Client: The target is subunit 2 of prefoldin, a eukaryotic molecular chaperone. Where does my minibinder sit on it?

Target sequence: MSSSGEPKSEQEVVQRFGAMRQEVQQLYQKLSELDAELQEHELVIKAISGMEEKRKCFRLVGGVLVERTVGEVLPAVATNKQGITGIKEQLQKQFDARKEELKAFQDKYKITVKGEEAGQPKEPEGGKANSGATQGILA

Starting binder: QSPPARYLLRELREVERILNEKFKEAVESGDEDLIDELLQLFDLLEDARKIMRRAEFIPITEDEVEEVIENIKEAIKVIKEIEQ

In silico complex, binder last:
Amino acid sequence: MSSSGEPKSEQEVVQRFGAMRQEVQQLYQKLSELDAELQEHELVIKAISGMEEKRKCFRLVGGVLVERTVGEVLPAVATNKQGITGIKEQLQKQFDARKEELKAFQDKYKITVKGEEAGQPKEPEGGKANSGATQGILA
Amino acid sequence: QSPPARYLLRELREVERILNEKFKEAVESGDEDLIDELLQLFDLLEDARKIMRRAEFIPITEDEVEEVIENIKEAIKVIKEIEQ
């Protein structure tokens, strides 16, 4: 039933919700890492863009600091920043799509993220989370 | 006696190793003043470590290299004072 569209048990709902949450969290983590890399590239560019081309800067290569010049590195850093920006844009689209899928799944099965109490669609009785969750749909 | 910039990561690692040993000894002896001093040095070395980690991915400036050198020198100075 993994490829069907519909979970058939409370356990299957919990498993699918957990897997979807994990994927969203992994994408968020990767985006955060890319943002940090972009910020570092921006800081280097700001620090060296006004320097003379022959001024010294350094990279750690194979555990050893290697001397470079601003003229050598500024174009490379700018190109790397542009590449990382493109990757981030693609990943942002994936993240947004997965968040929408998670939200729709959560709404369909009436899952309460806080405490993760719900694991079944809310029944029409207006009852409590018991109808929408095992005690531990919640992971 | 500045560490050569080329091998700065190696020097940082060695100083970190020595400080970890001194910290363990200070904790075991309950020397609160030494513990506080060593914690300040660990903060200095963490700053240096952050610079060196960045250097793996993007260029760092000469000023940043000098910051690492000065942090290592300060740690070595304190280590020598402790051992004396």

Consultant: It covers target strands bearing Phe58, Arg59, Leu60, Val64 and Leu65, and reaches helices bearing Glu40, His41, Val44, Val73 and Val77. Every structure and verdict here comes from computation, not measurement.

Client: The first mutant is M52L with E56Y, in binder helix 2. Met52 rests against target Leu65, while Glu56 contacts target Leu60 and makes a backbone hydrogen bond to Arg59. Is the effect on affinity enhancing, neutral or detrimental?

Consultant: Detrimental, by prediction, so the starting design stays. The mutant cannot be placed reliably on the target, and neither swap can be blamed alone.

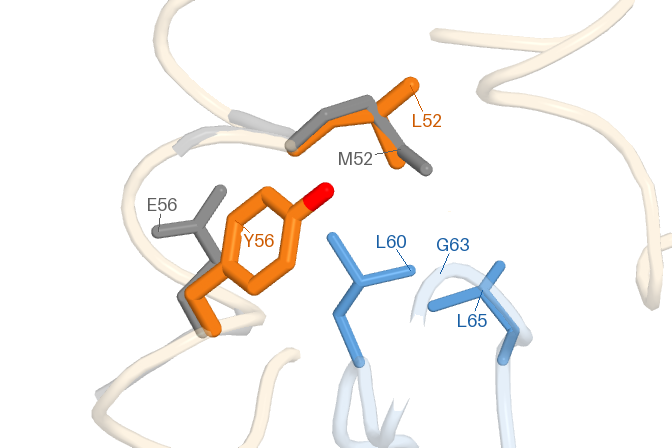
M52L and E56Y are overlaid on the earlier pose near target Leu60, Gly63 and Leu65, with old side chains gray, new ones orange and target residues blue. Here and below, any dashes link polar atoms that lie close in one sampled model; some don't hold up in repeat predictions, and the text doesn't count them.

Client: F57R replaces a helix 2 phenylalanine that only grazes target Arg59. Better binder, worse or equivalent?

Consultant: A far better predicted binder, and now the best design so far. Arg57 forms a salt bridge with target Glu40, while binder Arg54 loses its own and Pro59 leaves target Cys57. A positive charge probably suits this acidic neighborhood better than an underused ring.

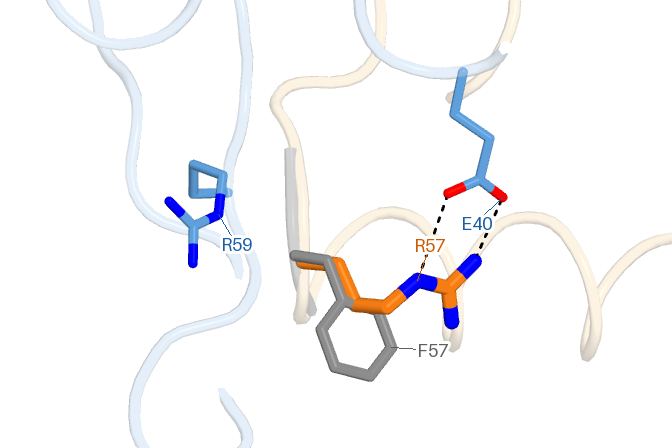
F57R is shown with target Glu40 and Arg59.

Client: R54E with E56K reverses two charges in helix 2. Arg54 now just brushes target Glu40, and Glu56 meets target Arg59 and Leu60. Upgrade or downgrade?

Consultant: A large predicted downgrade, so both are dropped. Lys56 keeps the old contacts, and Glu54 skims target Val44. Repulsion between Glu54 and target Glu40 is plausible, but the pair doesn't isolate it.

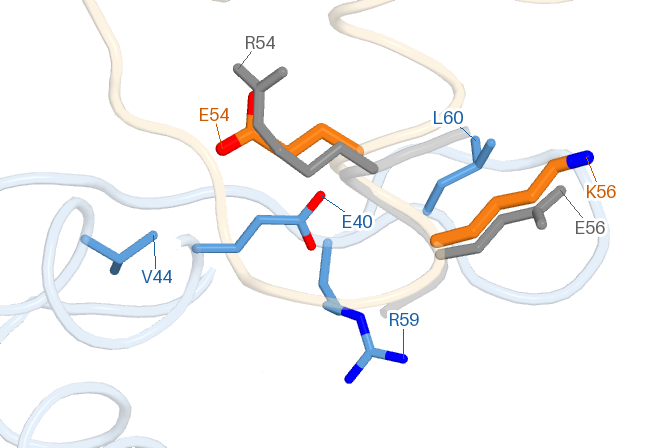
R54E and E56K are shown with target Glu40, Val44, Arg59 and Leu60.

Client: I58A shortens a helix 2 isoleucine nestled against target Glu40, His41 and Val44. Does that weaken or strengthen the association?

Consultant: It is predicted to weaken it greatly, so Ile58 stays. No dependable binding arrangement emerges. Alanine is probably too small to cover that face of the target helix.

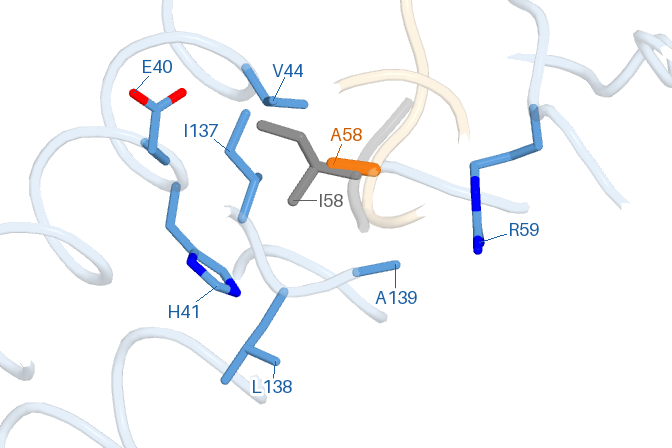
I58A is shown with target residues including Glu40, His41, Val44 and Arg59.

Client: How would you classify E56Y alone, given binder Glu56's backbone bond to target Arg59 and its contact with Leu60?

Consultant: Neutral for predicted affinity, and not adopted. Tyr56 keeps both interactions, as lysine does. A backbone hydrogen bond needs no particular side chain, which may explain the tolerance. This casts suspicion on M52L in the first mutant, although that design also lacks Arg57.

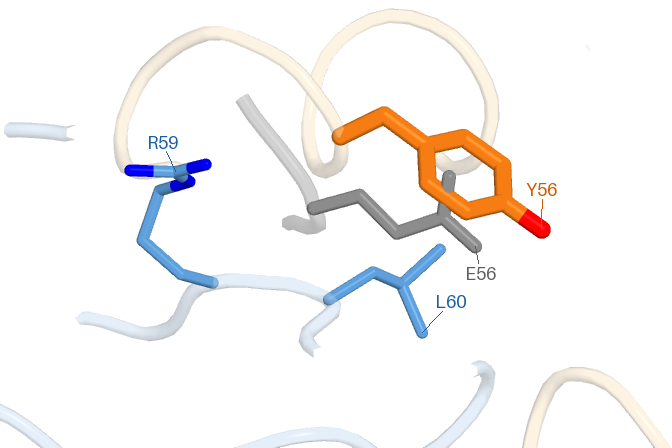
E56Y appears beside target Arg59 and Leu60.

Client: L9F enlarges a helix 1 leucine lying against target Leu60 and Gly63. Better, worse or equivalent?

Consultant: Equivalent as modelled, so Leu9 remains. Phe9 still meets Leu60 but no longer Gly63. Either hydrophobic side chain seems able to cover the target leucine.

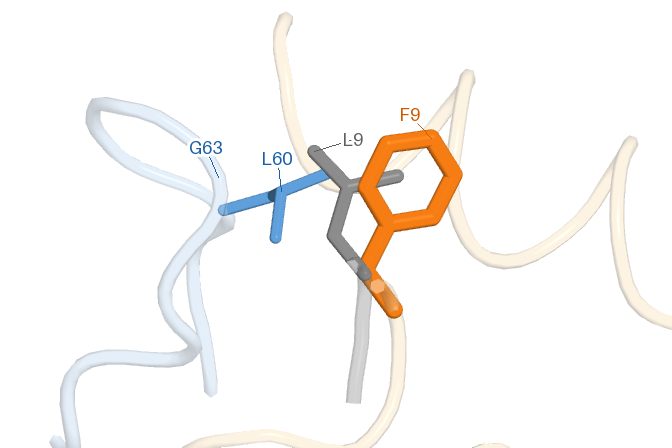
L9F appears beside target Leu60 and Gly63.

Client: Take A5I with M52N. Ala5, in the binder's opening loop, is at the fringe of target Leu65, while Met52 sits against it. Upgrade or downgrade?

Consultant: A steep downgrade in the predictions, and neither is kept. Ile5 reaches target Phe58, but Asn52 gives up Leu65 and scarcely meets Leu60. A short polar group probably suits these target leucines poorly, though Ile5 may contribute too.

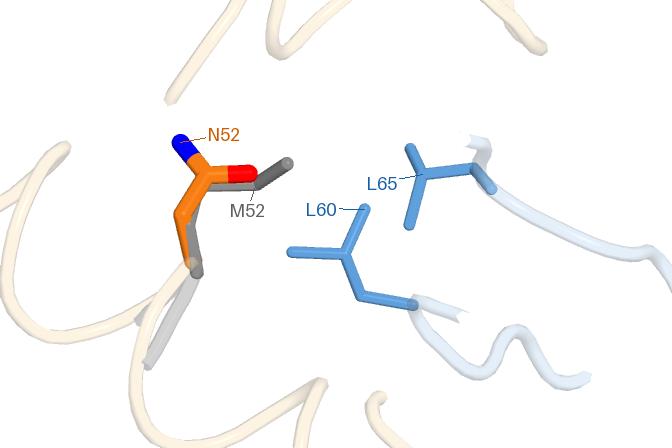
M52N is shown with target Leu60 and Leu65.

Client: A5P changes that same loop alanine, with its faint touch on target Leu65. Does it weaken or strengthen binding?

Consultant: It is expected to do neither, so Ala5 stays. Pro5 is just as marginal a contact, suggesting that stiffening the loop here offers little.

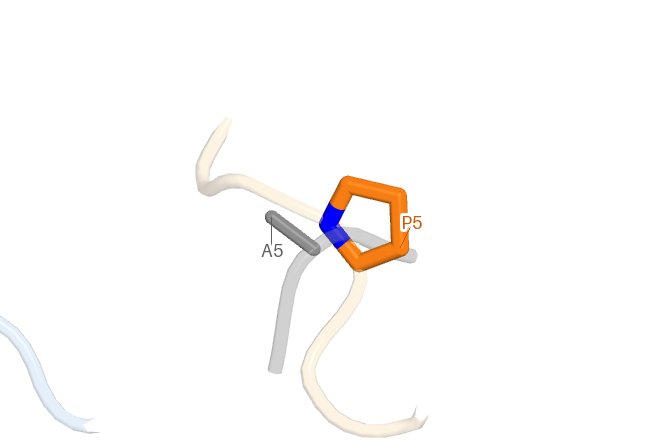
A5P is shown with no target residue near enough to draw.

Client: M52Y puts a ring in place of the helix 2 methionine against target Leu65. Enhancing, neutral or detrimental?

Consultant: Detrimental to computed affinity, so Met52 is retained. Tyr52 touches both target Leu60 and Leu65, so lost contact doesn't explain it. Flexible, nonpolar methionine may fit where a rigid ring, branched leucine or polar asparagine does not, though only tyrosine is tried alone.

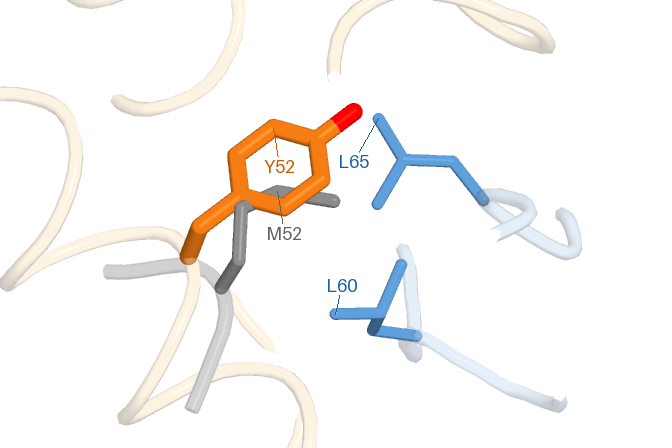
M52Y appears beside target Leu60 and Leu65.

Client: Y7M with P59A alters two binder loops. Tyr7 brushes target Val64, and Pro59 lies against target Arg59, Val73 and Val77. How do you evaluate it?

Consultant: A better predicted binder, and it becomes the best design so far. Met7 still only brushes Val64, and Ala59 lightly touches target Val44, Phe58, Arg59 and Val73. The gains are nearby: binder Ile58 adds target Val77 and a backbone hydrogen bond to Arg59, and binder Arg54 settles against Val44. Meanwhile, binder Ala55 loses its backbone bond to Arg59, and Arg57 its bridge to target Glu40. Removing proline may let Ile58 seat more fully, but the swaps aren't separated.

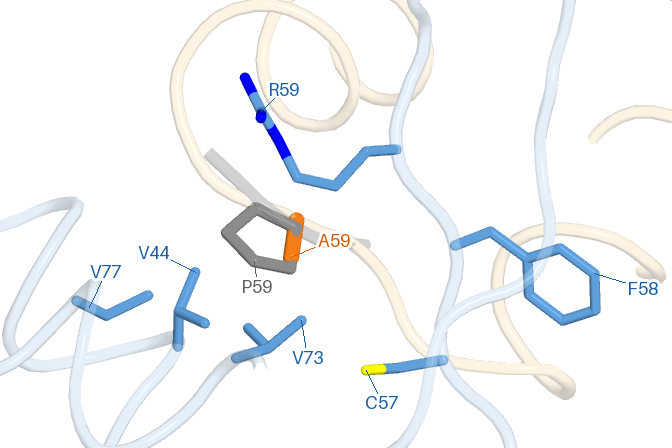
P59A is shown with target Val44, Cys57, Phe58, Arg59, Val73 and Val77.

Client: Consider L8M with A55I. Leu8 in helix 1 contacts target Leu65, and Ala55 in helix 2 bonds backbone to backbone with target Leu60. Upgrade or downgrade?

Consultant: A major predicted downgrade, so both are discarded. Ile55 keeps that bond and presses against target Phe58, Arg59 and Leu60, but the binder shifts and Met8 finds no lasting partner. Binder Arg6 loses target Val64 and its backbone bond with Leu65, and Met52 comes off Leu60, although binder Ala5 and Glu62 gain packing with target Phe58 and Lys56, respectively. Bulk at position 55 may lever the binder aside, though L8M could share the blame.

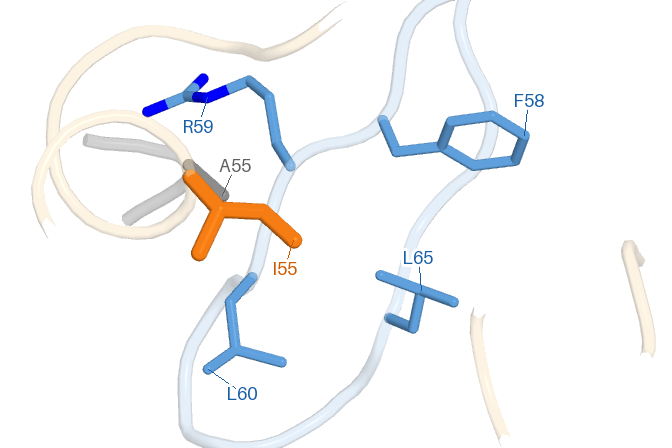
A55I is shown with target Phe58, Arg59, Leu60 and Leu65.

Client: R54K replaces the helix 2 arginine now resting on target Val44. Is the association weaker or stronger?

Consultant: Neither, as computed, so Arg54 stays. Lys54 only skims target Glu40 and Val44, while binder Arg57 regains its Glu40 bridge and Leu9 meets target Gly63. These changes may offset one another.

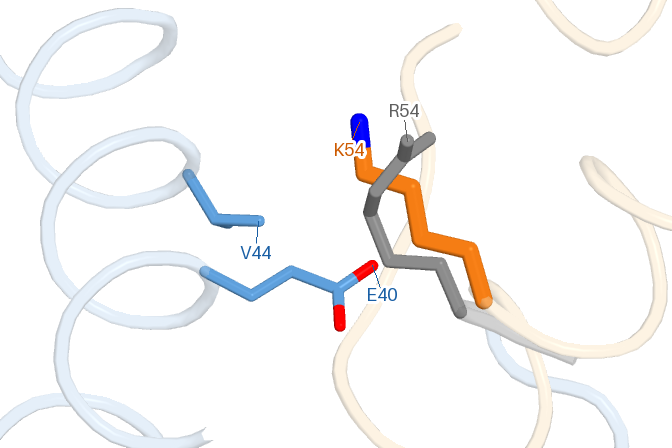
R54K appears beside target Glu40 and Val44.

Client: How does R6K classify? In the binder's opening loop, Arg6 lies along target Val64 and pairs its backbone with that of Leu65.

Consultant: Neutral in the predictions, and not carried forward. Lys6 preserves both interactions, and binder Arg57 picks up a salt bridge with target Glu37. Lysine's long carbon chain probably serves as well as arginine's against the valine.

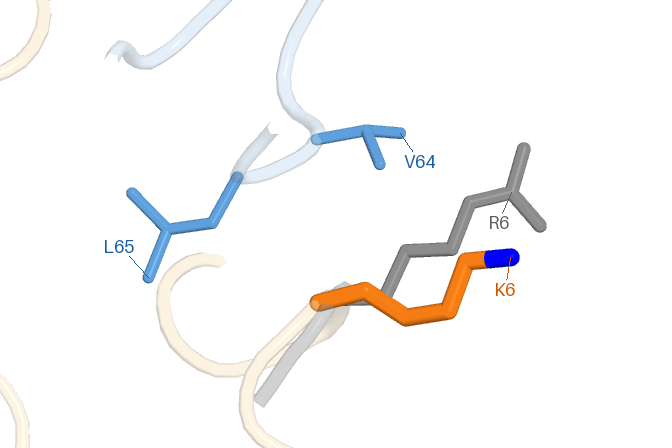
R6K appears beside target Val64 and Leu65.

Client: E62G removes a helix 3 side chain that forms a salt bridge with target Lys56 and leans on Phe58. Better, worse or equivalent?

Consultant: Equivalent in predicted binding, so Glu62 remains. Gly62 has no bridge and hardly reaches Phe58. The charge pair may be worth little because water competes for both partners.

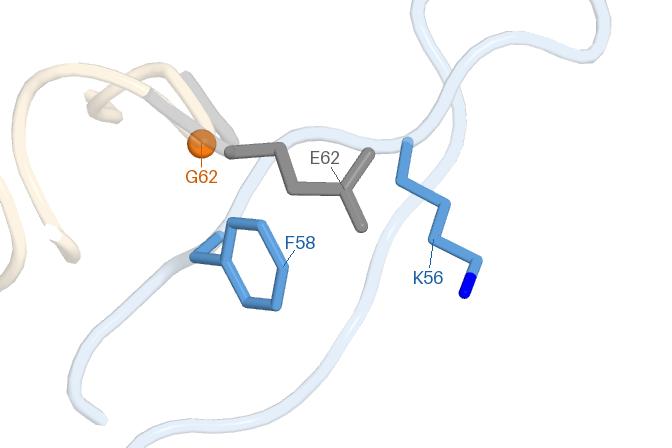
E62G is shown with target Lys56 and Phe58.

Client: What about I58F with I60Q? Binder Ile58 contacts target Glu40, His41, Val44 and Val77, with a backbone bond to Arg59. Ile60, in the following loop, rests on target Phe58 and pairs with its backbone. Upgrade or downgrade?

Consultant: A severe predicted downgrade, so both isoleucines stay. The mutant's placement is too uncertain to assign contacts. A ring might crowd the target helices, and glutamine might cover Phe58 poorly, but their effects can't be told apart.

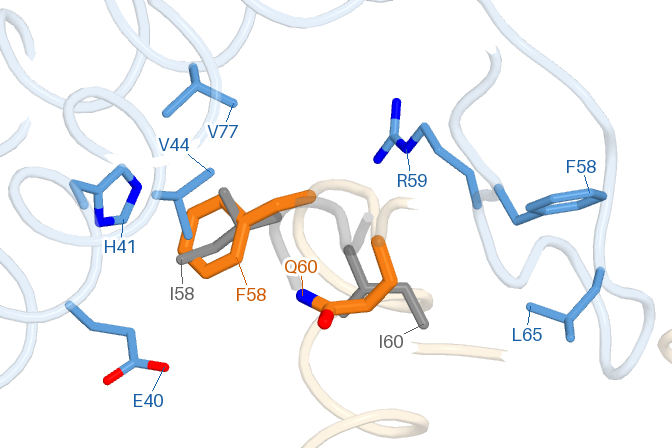
I58F and I60Q are shown with target Glu40, His41, Val44, Phe58, Arg59, Leu65 and Val77.

Client: A55G takes the methyl group off the helix 2 alanine whose backbone pairs with target Leu60. Does it weaken or strengthen the association?

Consultant: It weakens the modelled association sharply, so Ala55 is kept. Gly55 retains the bond and binder Ala5 gains target Leu65, but binder Arg6 loses its hold on Val64 and the Leu65 backbone. Glycine may loosen the helix, whereas alanine could steady it without isoleucine's bulk.

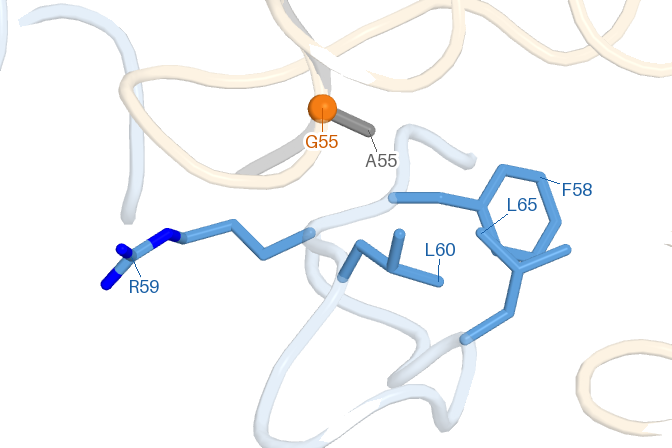
A55G is shown with target Phe58, Arg59, Leu60 and Leu65.

Client: Which design is best overall?

Consultant: The one carrying Y7M, F57R and P59A. Its predicted binding is far better than the starting design's, and its interface is modelled with confidence.

Final binder: QSPPARMLLRELREVERILNEKFKEAVESGDEDLIDELLQLFDLLEDARKIMRRAERIAITEDEVEEVIENIKEAIKVIKEIEQ

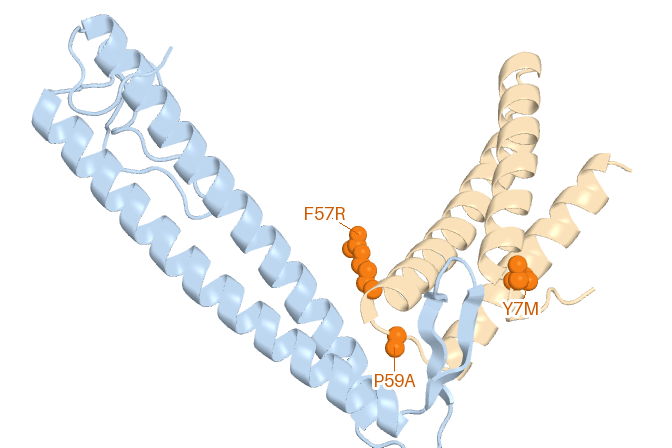
The whole final complex shows the target in pale blue and the binder in pale orange, with side chains changed from the start as orange spheres.

Client: So what does this target want from a binder?

Consultant: The predictions favor backbone pairing surrounded by well-fitted hydrophobic side chains. Binder positions 6, 55 and 60 hydrogen-bond to the backbones of target Leu65, Leu60 and Phe58, respectively. Binder Leu8, Leu9, Met52, Ile60 and Val65 cover those same residues, while Ile58 fills the space against the target helices. Single swaps most clearly support flexible methionine at 52, small alanine at 55 and branched isoleucine at 58.

They also favor arginine over phenylalanine at binder position 57, near the target's acidic helix, although its salt bridge comes and goes, and Ala59 together with Met7. Positions 5, 6, 9, 54, 56 and 62 each tolerate the single swap tried.

They argue against shrinking Ile58, glycine at 55 and tyrosine at 52. Less certainly, since these come in pairs, they disfavor bulk at 55 or 58, leucine at 52, polar residues at 52 or 60, and negative charge at 54. Added contact alone does not ensure better predicted binding, and fit appears to matter more.